Engineer: This site on the Actinobacillus phage tail protein mixes loops rich in proline and glycine with charged side chains, so a nanobody has to cover nonpolar surface while accommodating backbone groups and charges.

The target sequence is: MALKTLPWCPQPGYTVEEEPRRKVLNYGNGYQQRIEDGINTLLRKYSVTYKIKNNESAQFRSFMKEHGGVRAFYFKDVALGGELVKVVCTKFPRQAGKTYTIFTCEFEEVV

The starting nanobody, numbered sequentially rather than by an antibody scheme, is: QVQLQESGGGLVQAGGSLRLSCVASGRTISDDMSVWFRQAPGKERKFVAAIRDGVTSYAESVKGRFTISRDNAKNTVHLQMNSLKPEDTAVYYCHSQPYIGLDYYWGKGTQVTVSS

Predicted starting complex, target first:
Amino acid sequence: MALKTLPWCPQPGYTVEEEPRRKVLNYGNGYQQRIEDGINTLLRKYSVTYKIKNNESAQFRSFMKEHGGVRAFYFKDVALGGELVKVVCTKFPRQAGKTYTIFTCEFEEVV
Amino acid sequence: QVQLQESGGGLVQAGGSLRLSCVASGRTISDDMSVWFRQAPGKERKFVAAIRDGVTSYAESVKGRFTISRDNAKNTVHLQMNSLKPEDTAVYYCHSQPYIGLDYYWGKGTQVTVSS
Repeated sequence: MALKTLPWCPQPGYTVEEEPRRKVLNYGNGYQQRIEDGINTLLRKYSVTYKIKNNESAQFRSFMKEHGGVRAFYFKDVALGGELVKVVCTKFPRQAGKTYTIFTCEFEEVV
Repeated sequence: QVQLQESGGGLVQAGGSLRLSCVASGRTISDDMSVWFRQAPGKERKFVAAIRDGVTSYAESVKGRFTISRDNAKNTVHLQMNSLKPEDTAVYYCHSQPYIGLDYYWGKGTQVTVSS
């Protein structure tokens, strides 16, 4: 089954952090350091805000629930010109408003 | 068909100003994320600024000098570029990401050249 792509556009200015893959592997081992140097081992973490129209907020929430924090989906990263990044969503708290619901999502890149 | 057409580029002295415009046709961009990118010769295309629903974001290299804005009535995005530096020399591309959907749109670009 092909991975789904999150179709909603984020608000601009979201935070991107890049962390070395598998922090346990960074325990002073030279082998682990060479793996990081020789392959793309940086994993991105995103803190992304979505301003979603209220008539779509249930659909947005259902997308996140369907994935359950473990099933990956594609995120289109604006700063990379829409490059697809495979992520899991670990948190998606929301603040309901009169016209929009604001979802503050935490994404973690996976391989 | 959707088209994004940039204008307002040109040659300017360092310290000068230019105002870029991007007129969209074929769709209304009022709900889109509108983005400016730039690409210097031989370099990767780089993010400059974005706007959606009044919220803006800027690359660190342009903060305080560039201002992105959108005129929804004219279906147009602007980039006001002040205090221009030679490092700002690039082709500037207009980019639009729909509020929902998987299709992105790009303009053909406009050249900005900043001479010392």

Analyst: Every structure here is a model, and every binding outcome is predicted from those models rather than measured. Each mutant is compared with the template, meaning the best design so far.

Engineer: Take R52M in CDR2. True or false: this mutant and the starting design bind about equally?

Analyst: False; it is predicted to bind better and becomes the template. Arg52 hydrogen-bonds to target Gln11 and rests against Pro12. Methionine gives up that bond but covers target Cys9 as well as Pro12, while the binder's Gly101 backbone gains a hydrogen bond to target Lys76. Either gain could contribute.

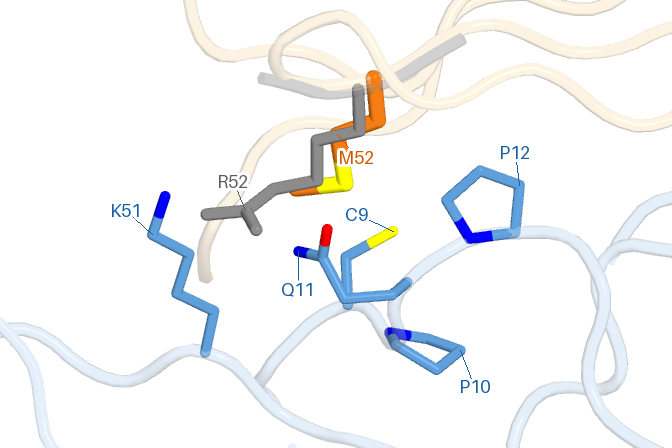
R52M beside target Cys9, Gln11 and Pro12, with the old side chain gray, the new one orange and target residues blue. Here and below, any dashes link polar atoms that lie close in one sampled model; only those that persist from model to model count as bonds in the text.

Engineer: Would D31S in CDR1 with Y99N in CDR3 raise or lower binding?

Analyst: Lower it, the prediction says. Binder Tyr99 lies against target Trp8, Lys53 and Glu56, hydrogen-bonding to Glu56 and the Lys53 backbone. Asparagine keeps only the backbone bond to target Cys9. Ser31 loses a marginal contact with target Lys53, and binder Asp53 parts from target Lys51. The missing ring is a plausible cause, though the swaps come together.

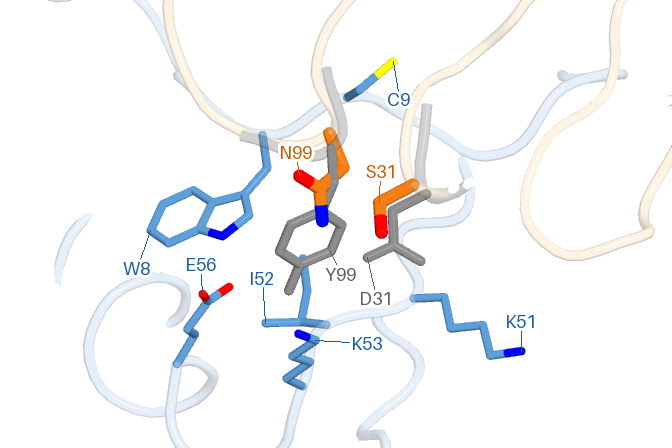
Y99N and D31S near target Trp8, Cys9, Lys53 and Glu56.

Engineer: Is the mutant with S57G in CDR2 and Y99Q worse at binding than the template?

Analyst: Yes, it is predicted to be far worse. Gln99 also retains only the backbone bond to target Cys9, and Gly57 merely grazes target Pro12, where serine sits snugly. The binder also loses packing against target Gln11, Lys51 and Val78, suggesting a broader loosening.

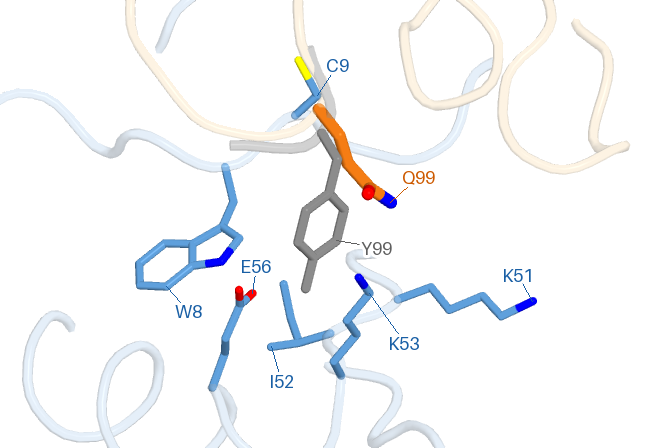
Y99Q among target Trp8, Cys9, Lys53 and Glu56.

Engineer: Would S57R with Y104Q in CDR3 bind less well?

Analyst: No, about as well in the model, so the template stays. Arg57 keeps target Pro12 and hydrogen-bonds to the target's Tyr14 backbone, while binder position 104 makes little contact either way. Binder Asp53 trades its salt bridge with target Lys51 for a hydrogen bond to Gln11. Gains and losses may cancel.

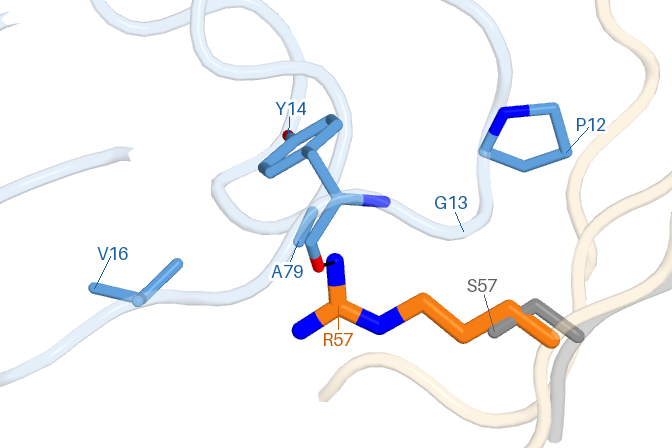
S57R beside target Pro12, Gly13 and Tyr14.

Engineer: Does D53L in CDR2 with Y104L make a weaker binder?

Analyst: No, a stronger one by prediction, and both swaps join the template. Leu53 gives up aspartate's salt bridge to target Lys51, but still lies along that lysine, bonds to it through the backbone and reaches target Tyr100. A lysine's hydrocarbon stem and an aromatic ring plausibly suit leucine. Leu104 settles onto target Gly82, which tyrosine only brushes, and binder Ala50 meets target Pro12. Neither swap can take sole credit.

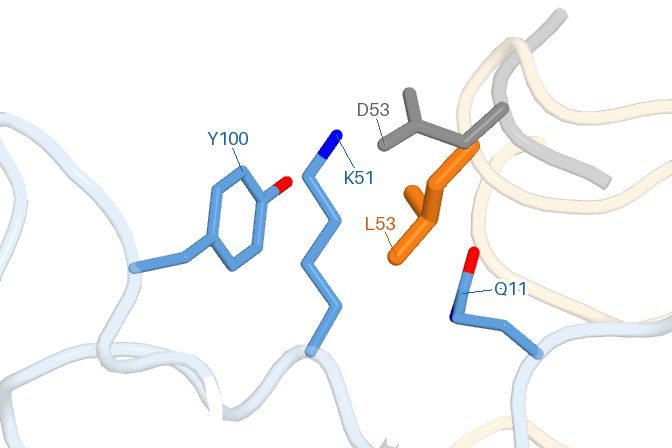
D53L next to target Gln11, Lys51 and Tyr100.

Engineer: True or false: L53M with T56Q, both in CDR2, binds about as well as the template?

Analyst: True, as modelled, and neither is kept. Methionine covers target Lys51 and Tyr100 as leucine does, though without the backbone bond, so either nonpolar chain seems to serve. Binder position 56 has only a faint contact with target Pro12 to lose.

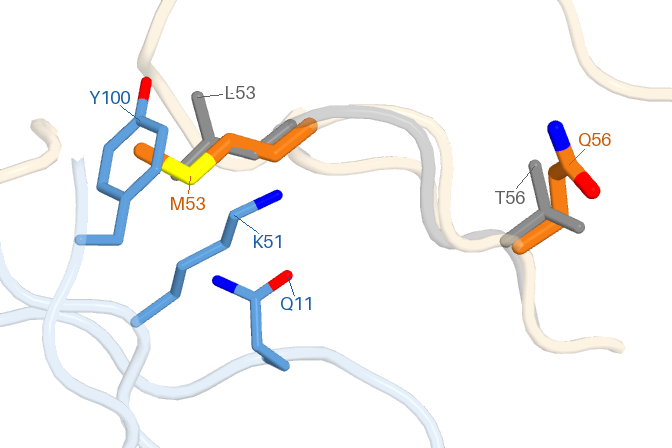
L53M and T56Q with target Gln11, Lys51 and Tyr100.

Engineer: Should M52Y be expected to raise or lower binding?

Analyst: Neither; predicted binding is about unchanged, and Met52 stays. Methionine now touches target Cys9 and Gln11, whereas tyrosine spans Cys9 through Pro12 and hydrogen-bonds to the Cys9 backbone. Other binder residues lose contact with target Pro7, Pro12 and Val78, which may offset that wider coverage.

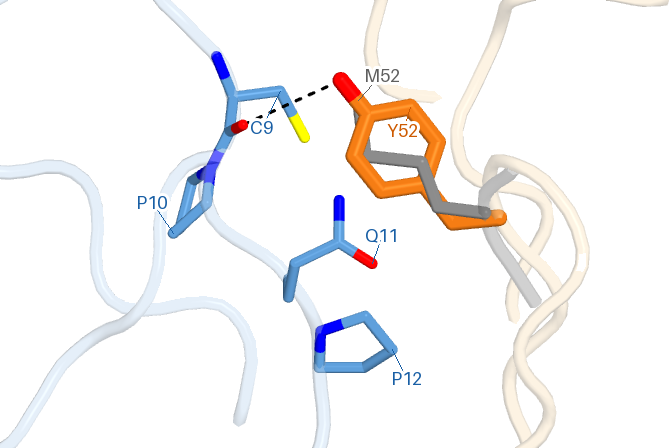
M52Y along target Cys9, Pro10, Gln11 and Pro12.

Engineer: Is the CDR2 mutant with V55P and S57W worse at binding?

Analyst: Yes, it is computed to be worse. Pro55 loses valine's hold on target Pro12. Trp57 keeps serine's contact with that target proline, bonds to its backbone and adds Gln11, yet binder framework residue Phe37 leaves target Ala79 and Gly81. The bulky ring or the rigid proline may shift how the nanobody sits.

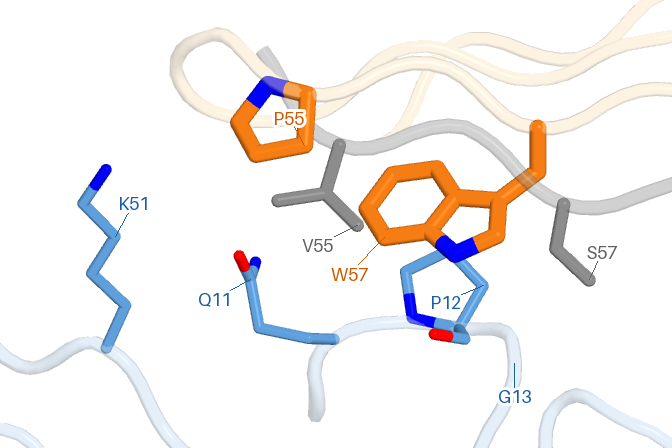
S57W and V55P around target Gln11, Pro12, Gly13 and Lys51.

Engineer: Would Y99V with L102T, both in CDR3, bind less well than the template?

Analyst: Yes, far less well, according to the prediction. Valine keeps the backbone bond to target Cys9 but none of tyrosine's side-chain contacts, so being nonpolar seems insufficient to fill that space. Thr102 retains target Thr5 but loses leucine's contact with Pro7, and may share the blame.

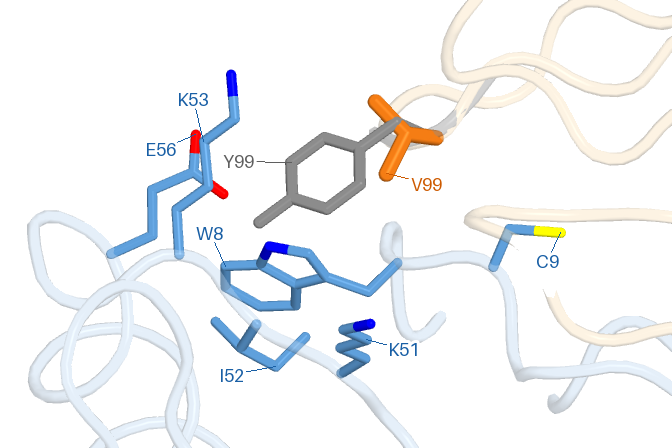
Y99V amid target Trp8, Cys9, Lys53 and Glu56.

Engineer: Does D31R alone weaken the binder?

Analyst: Yes, it is predicted to be far weaker. Asp31 forms a salt bridge with target Lys53, and arginine would put a bulky positive group by that lysine. Repulsion or crowding is a reasonable inference, but the mutant cannot be placed reliably on the target, so its contacts are unknown.

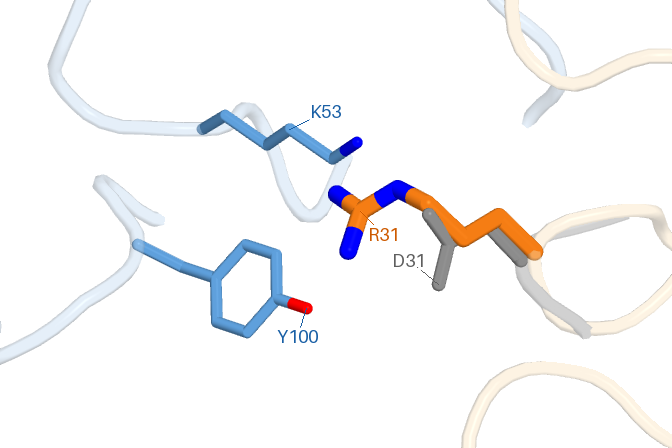
D31R laid onto the earlier design's pose, near target Lys53 and Tyr100.

Engineer: True or false: the template and the CDR3 mutant with Q97M and I100R bind about equally?

Analyst: False; the mutant is expected to bind better and becomes the template. Gln97 touches only target Val78, while methionine also reaches Cys9, Lys76 and Gly82. Arg100 preserves isoleucine's packing against target Pro7 and Trp8, adding a salt bridge to Glu56 and a hydrogen bond to Gln59. Its stem apparently does the nonpolar work while its tip finds polar partners. Binder His95 also gains a bond to the target's Gly81 backbone. Both swaps may contribute.

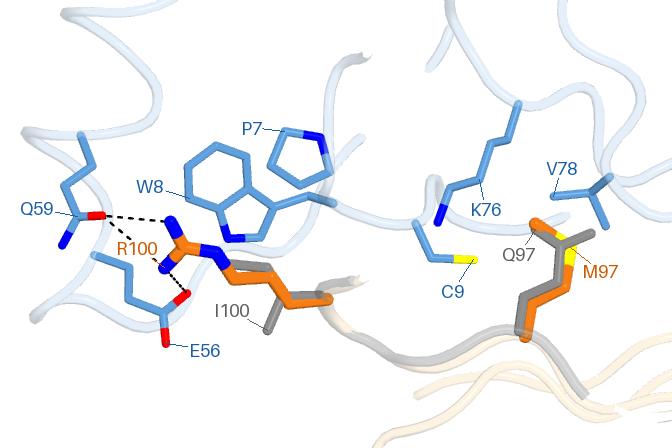
Q97M and I100R with target Pro7, Trp8, Cys9, Glu56, Gln59, Lys76 and Val78.

Engineer: Would Y99P by itself raise or lower binding?

Analyst: Lower it, by prediction. The backbone bond to target Cys9 survives, but the contacts with Trp8, Lys53 and Glu56 vanish, as does binder Leu53's bond to target Lys51. This single swap shows that Tyr99 matters in the model, although proline may also constrain the loop.

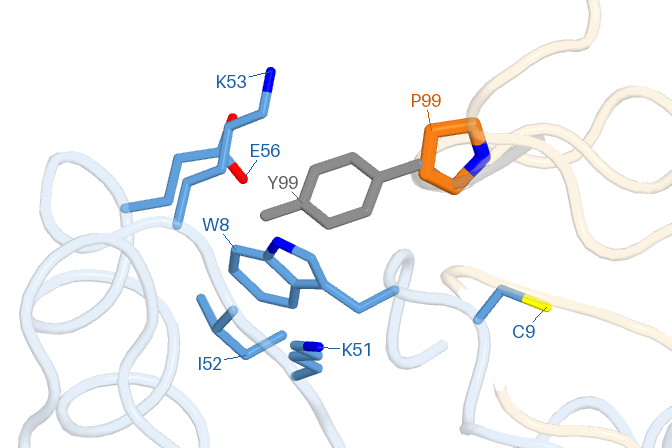
Y99P beside target Trp8, Cys9, Lys53 and Glu56.

Engineer: Is M52N with M97Q worse at binding than the template?

Analyst: Yes, worse as modelled. Gln97 holds target Cys9 but lacks methionine's reach to Lys76, Val78 and Gly82. Asn52 leaves target Cys9, sits against Gln11 and Pro12, and bonds to the Pro10 backbone. That polar gain apparently fails to replace the packing of the two methionines.

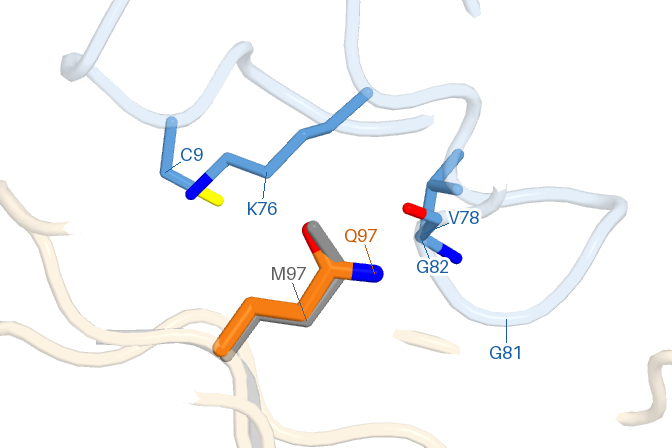
M97Q near target Cys9, Lys76, Val78 and Gly82.

Engineer: Would D31N with R100N bind less well?

Analyst: Yes, predicted binding falls. Asn31 only skims target Lys53, with no salt bridge. Asn100 stays against target Pro7 and Trp8 but lacks arginine's links to Glu56 and Gln59. Two charge pairs disappear together, so this mutant alone cannot say which matters.

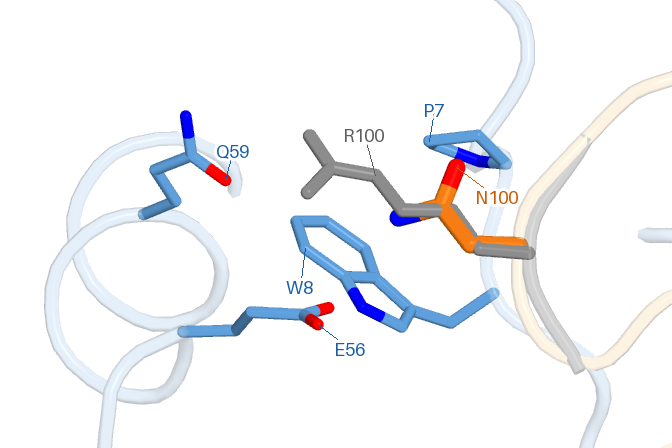
R100N with target Pro7, Trp8, Glu56 and Gln59.

Engineer: Does combining Y99P and R100N make a weaker binder?

Analyst: Yes, a far weaker one in the prediction. Pro99 keeps just the backbone bond to target Cys9, and Asn100 touches only target Trp8. Neither now engages target Glu56. The drop is larger than with Y99P alone, suggesting that Arg100 makes its own contribution.

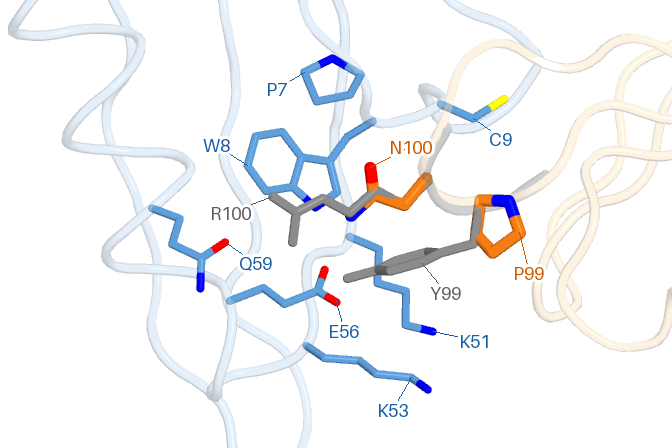
Y99P and R100N among target Pro7, Trp8, Cys9, Lys53, Glu56 and Gln59.

Engineer: True or false: H95D with L102N, both in CDR3, leaves binding about equal?

Analyst: False; computed binding is worse. His95 rests on target Gly81 and bonds to its backbone, whereas the shorter aspartate finds no lasting contact. Asn102 still meets target Thr5, as leucine does. Binder Phe37 loses target Ala79, and binder Met97 loses target Cys9 and Lys76. This points toward position 95 without isolating it.

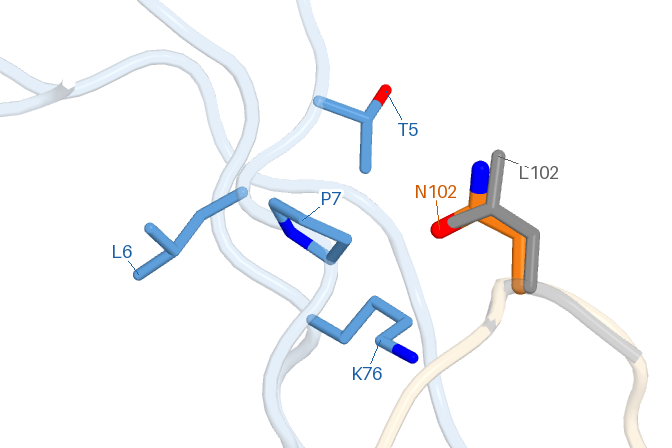
L102N near target Thr5, Leu6, Pro7 and Lys76.

Engineer: Would D31N alone be expected to raise or lower binding?

Analyst: Neither; the prediction is about level, and Asp31 stays. The salt bridge to target Lys53 gives way to glancing contacts with Lys53 and Tyr100 at little apparent cost. That makes R100N the likelier cause of the loss when the two are paired. It also suggests that D31R suffers from arginine's charge or bulk more than from the missing bridge.

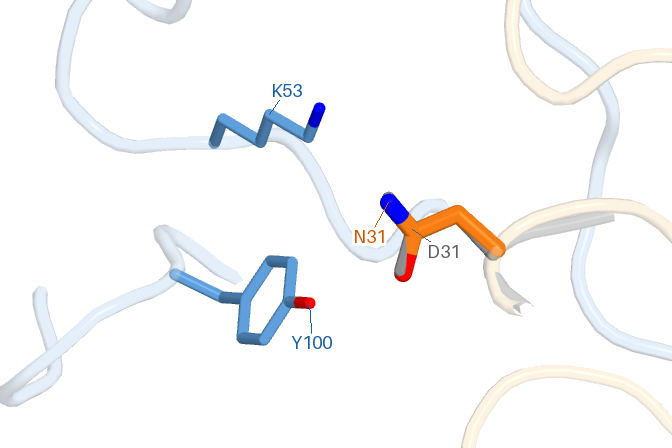
D31N beside target Lys53 and Tyr100.

Engineer: Is M52R, which restores the starting residue, worse at binding than the template?

Analyst: No, they are predicted to be comparable, and Met52 stays. Arginine now covers target Cys9 and Gln11 as methionine does, adding hydrogen bonds to Gln11 and the Lys51 backbone. Meanwhile binder Leu53 and His95 lose their bonds to target Lys51 and Gly81. Methionine's earlier advantage seems to depend on the surrounding residues.

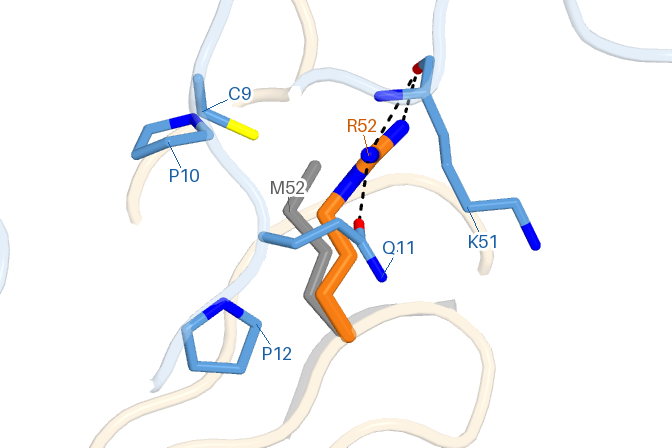
M52R alongside target Cys9, Gln11, Pro12 and Lys51.

Engineer: Which design comes out best overall?

Analyst: The one carrying R52M, D53L, Q97M, I100R and Y104L. It is predicted to bind far better than the start, with a confidently modelled interface.

Its sequence is: QVQLQESGGGLVQAGGSLRLSCVASGRTISDDMSVWFRQAPGKERKFVAAIMLGVTSYAESVKGRFTISRDNAKNTVHLQMNSLKPEDTAVYYCHSMPYRGLDLYWGKGTQVTVSS

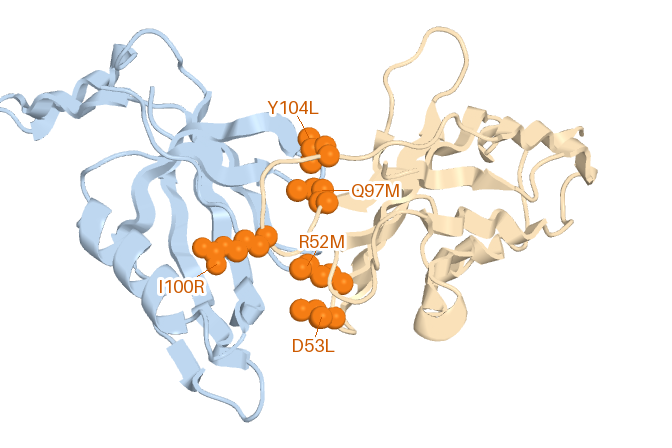
The whole final complex, with the target pale blue, the binder pale orange and side chains that differ from the start as orange spheres.

Engineer: What does this target want from a binder?

Analyst: The predictions favor a CDR3 whose backbone pairs with target Pro7 and Cys9 through binder Gly101 and Tyr99. Position 99 is best served by tyrosine, which combines packing against target Trp8 and Lys53 with a hydrogen bond to Glu56. Binder position 100 favors arginine, long enough to cover target Pro7 and Trp8 while reaching Glu56 and Gln59.

Around that center, the models favor nonpolar packing: binder Met97 against target Val78, Leu104 against target Gly82, and leucine or methionine at binder 53 against target Lys51 and Tyr100. Binder His95 and Phe37 hold the target loop around Gly81. The preferences at 53, 95, 97 and 104 come from paired swaps, so their individual weights are uncertain. Binder position 52 is more permissive, accepting methionine, tyrosine or, in the final setting, arginine, while position 31 takes aspartate or asparagine.

The predictions argue against arginine at binder 31, smaller replacements for Tyr99 or Arg100, and the combinations that strip packing from positions 95 and 97 or pair Pro55 with Trp57. An added hydrogen bond offers little predicted benefit when contacts elsewhere loosen with it.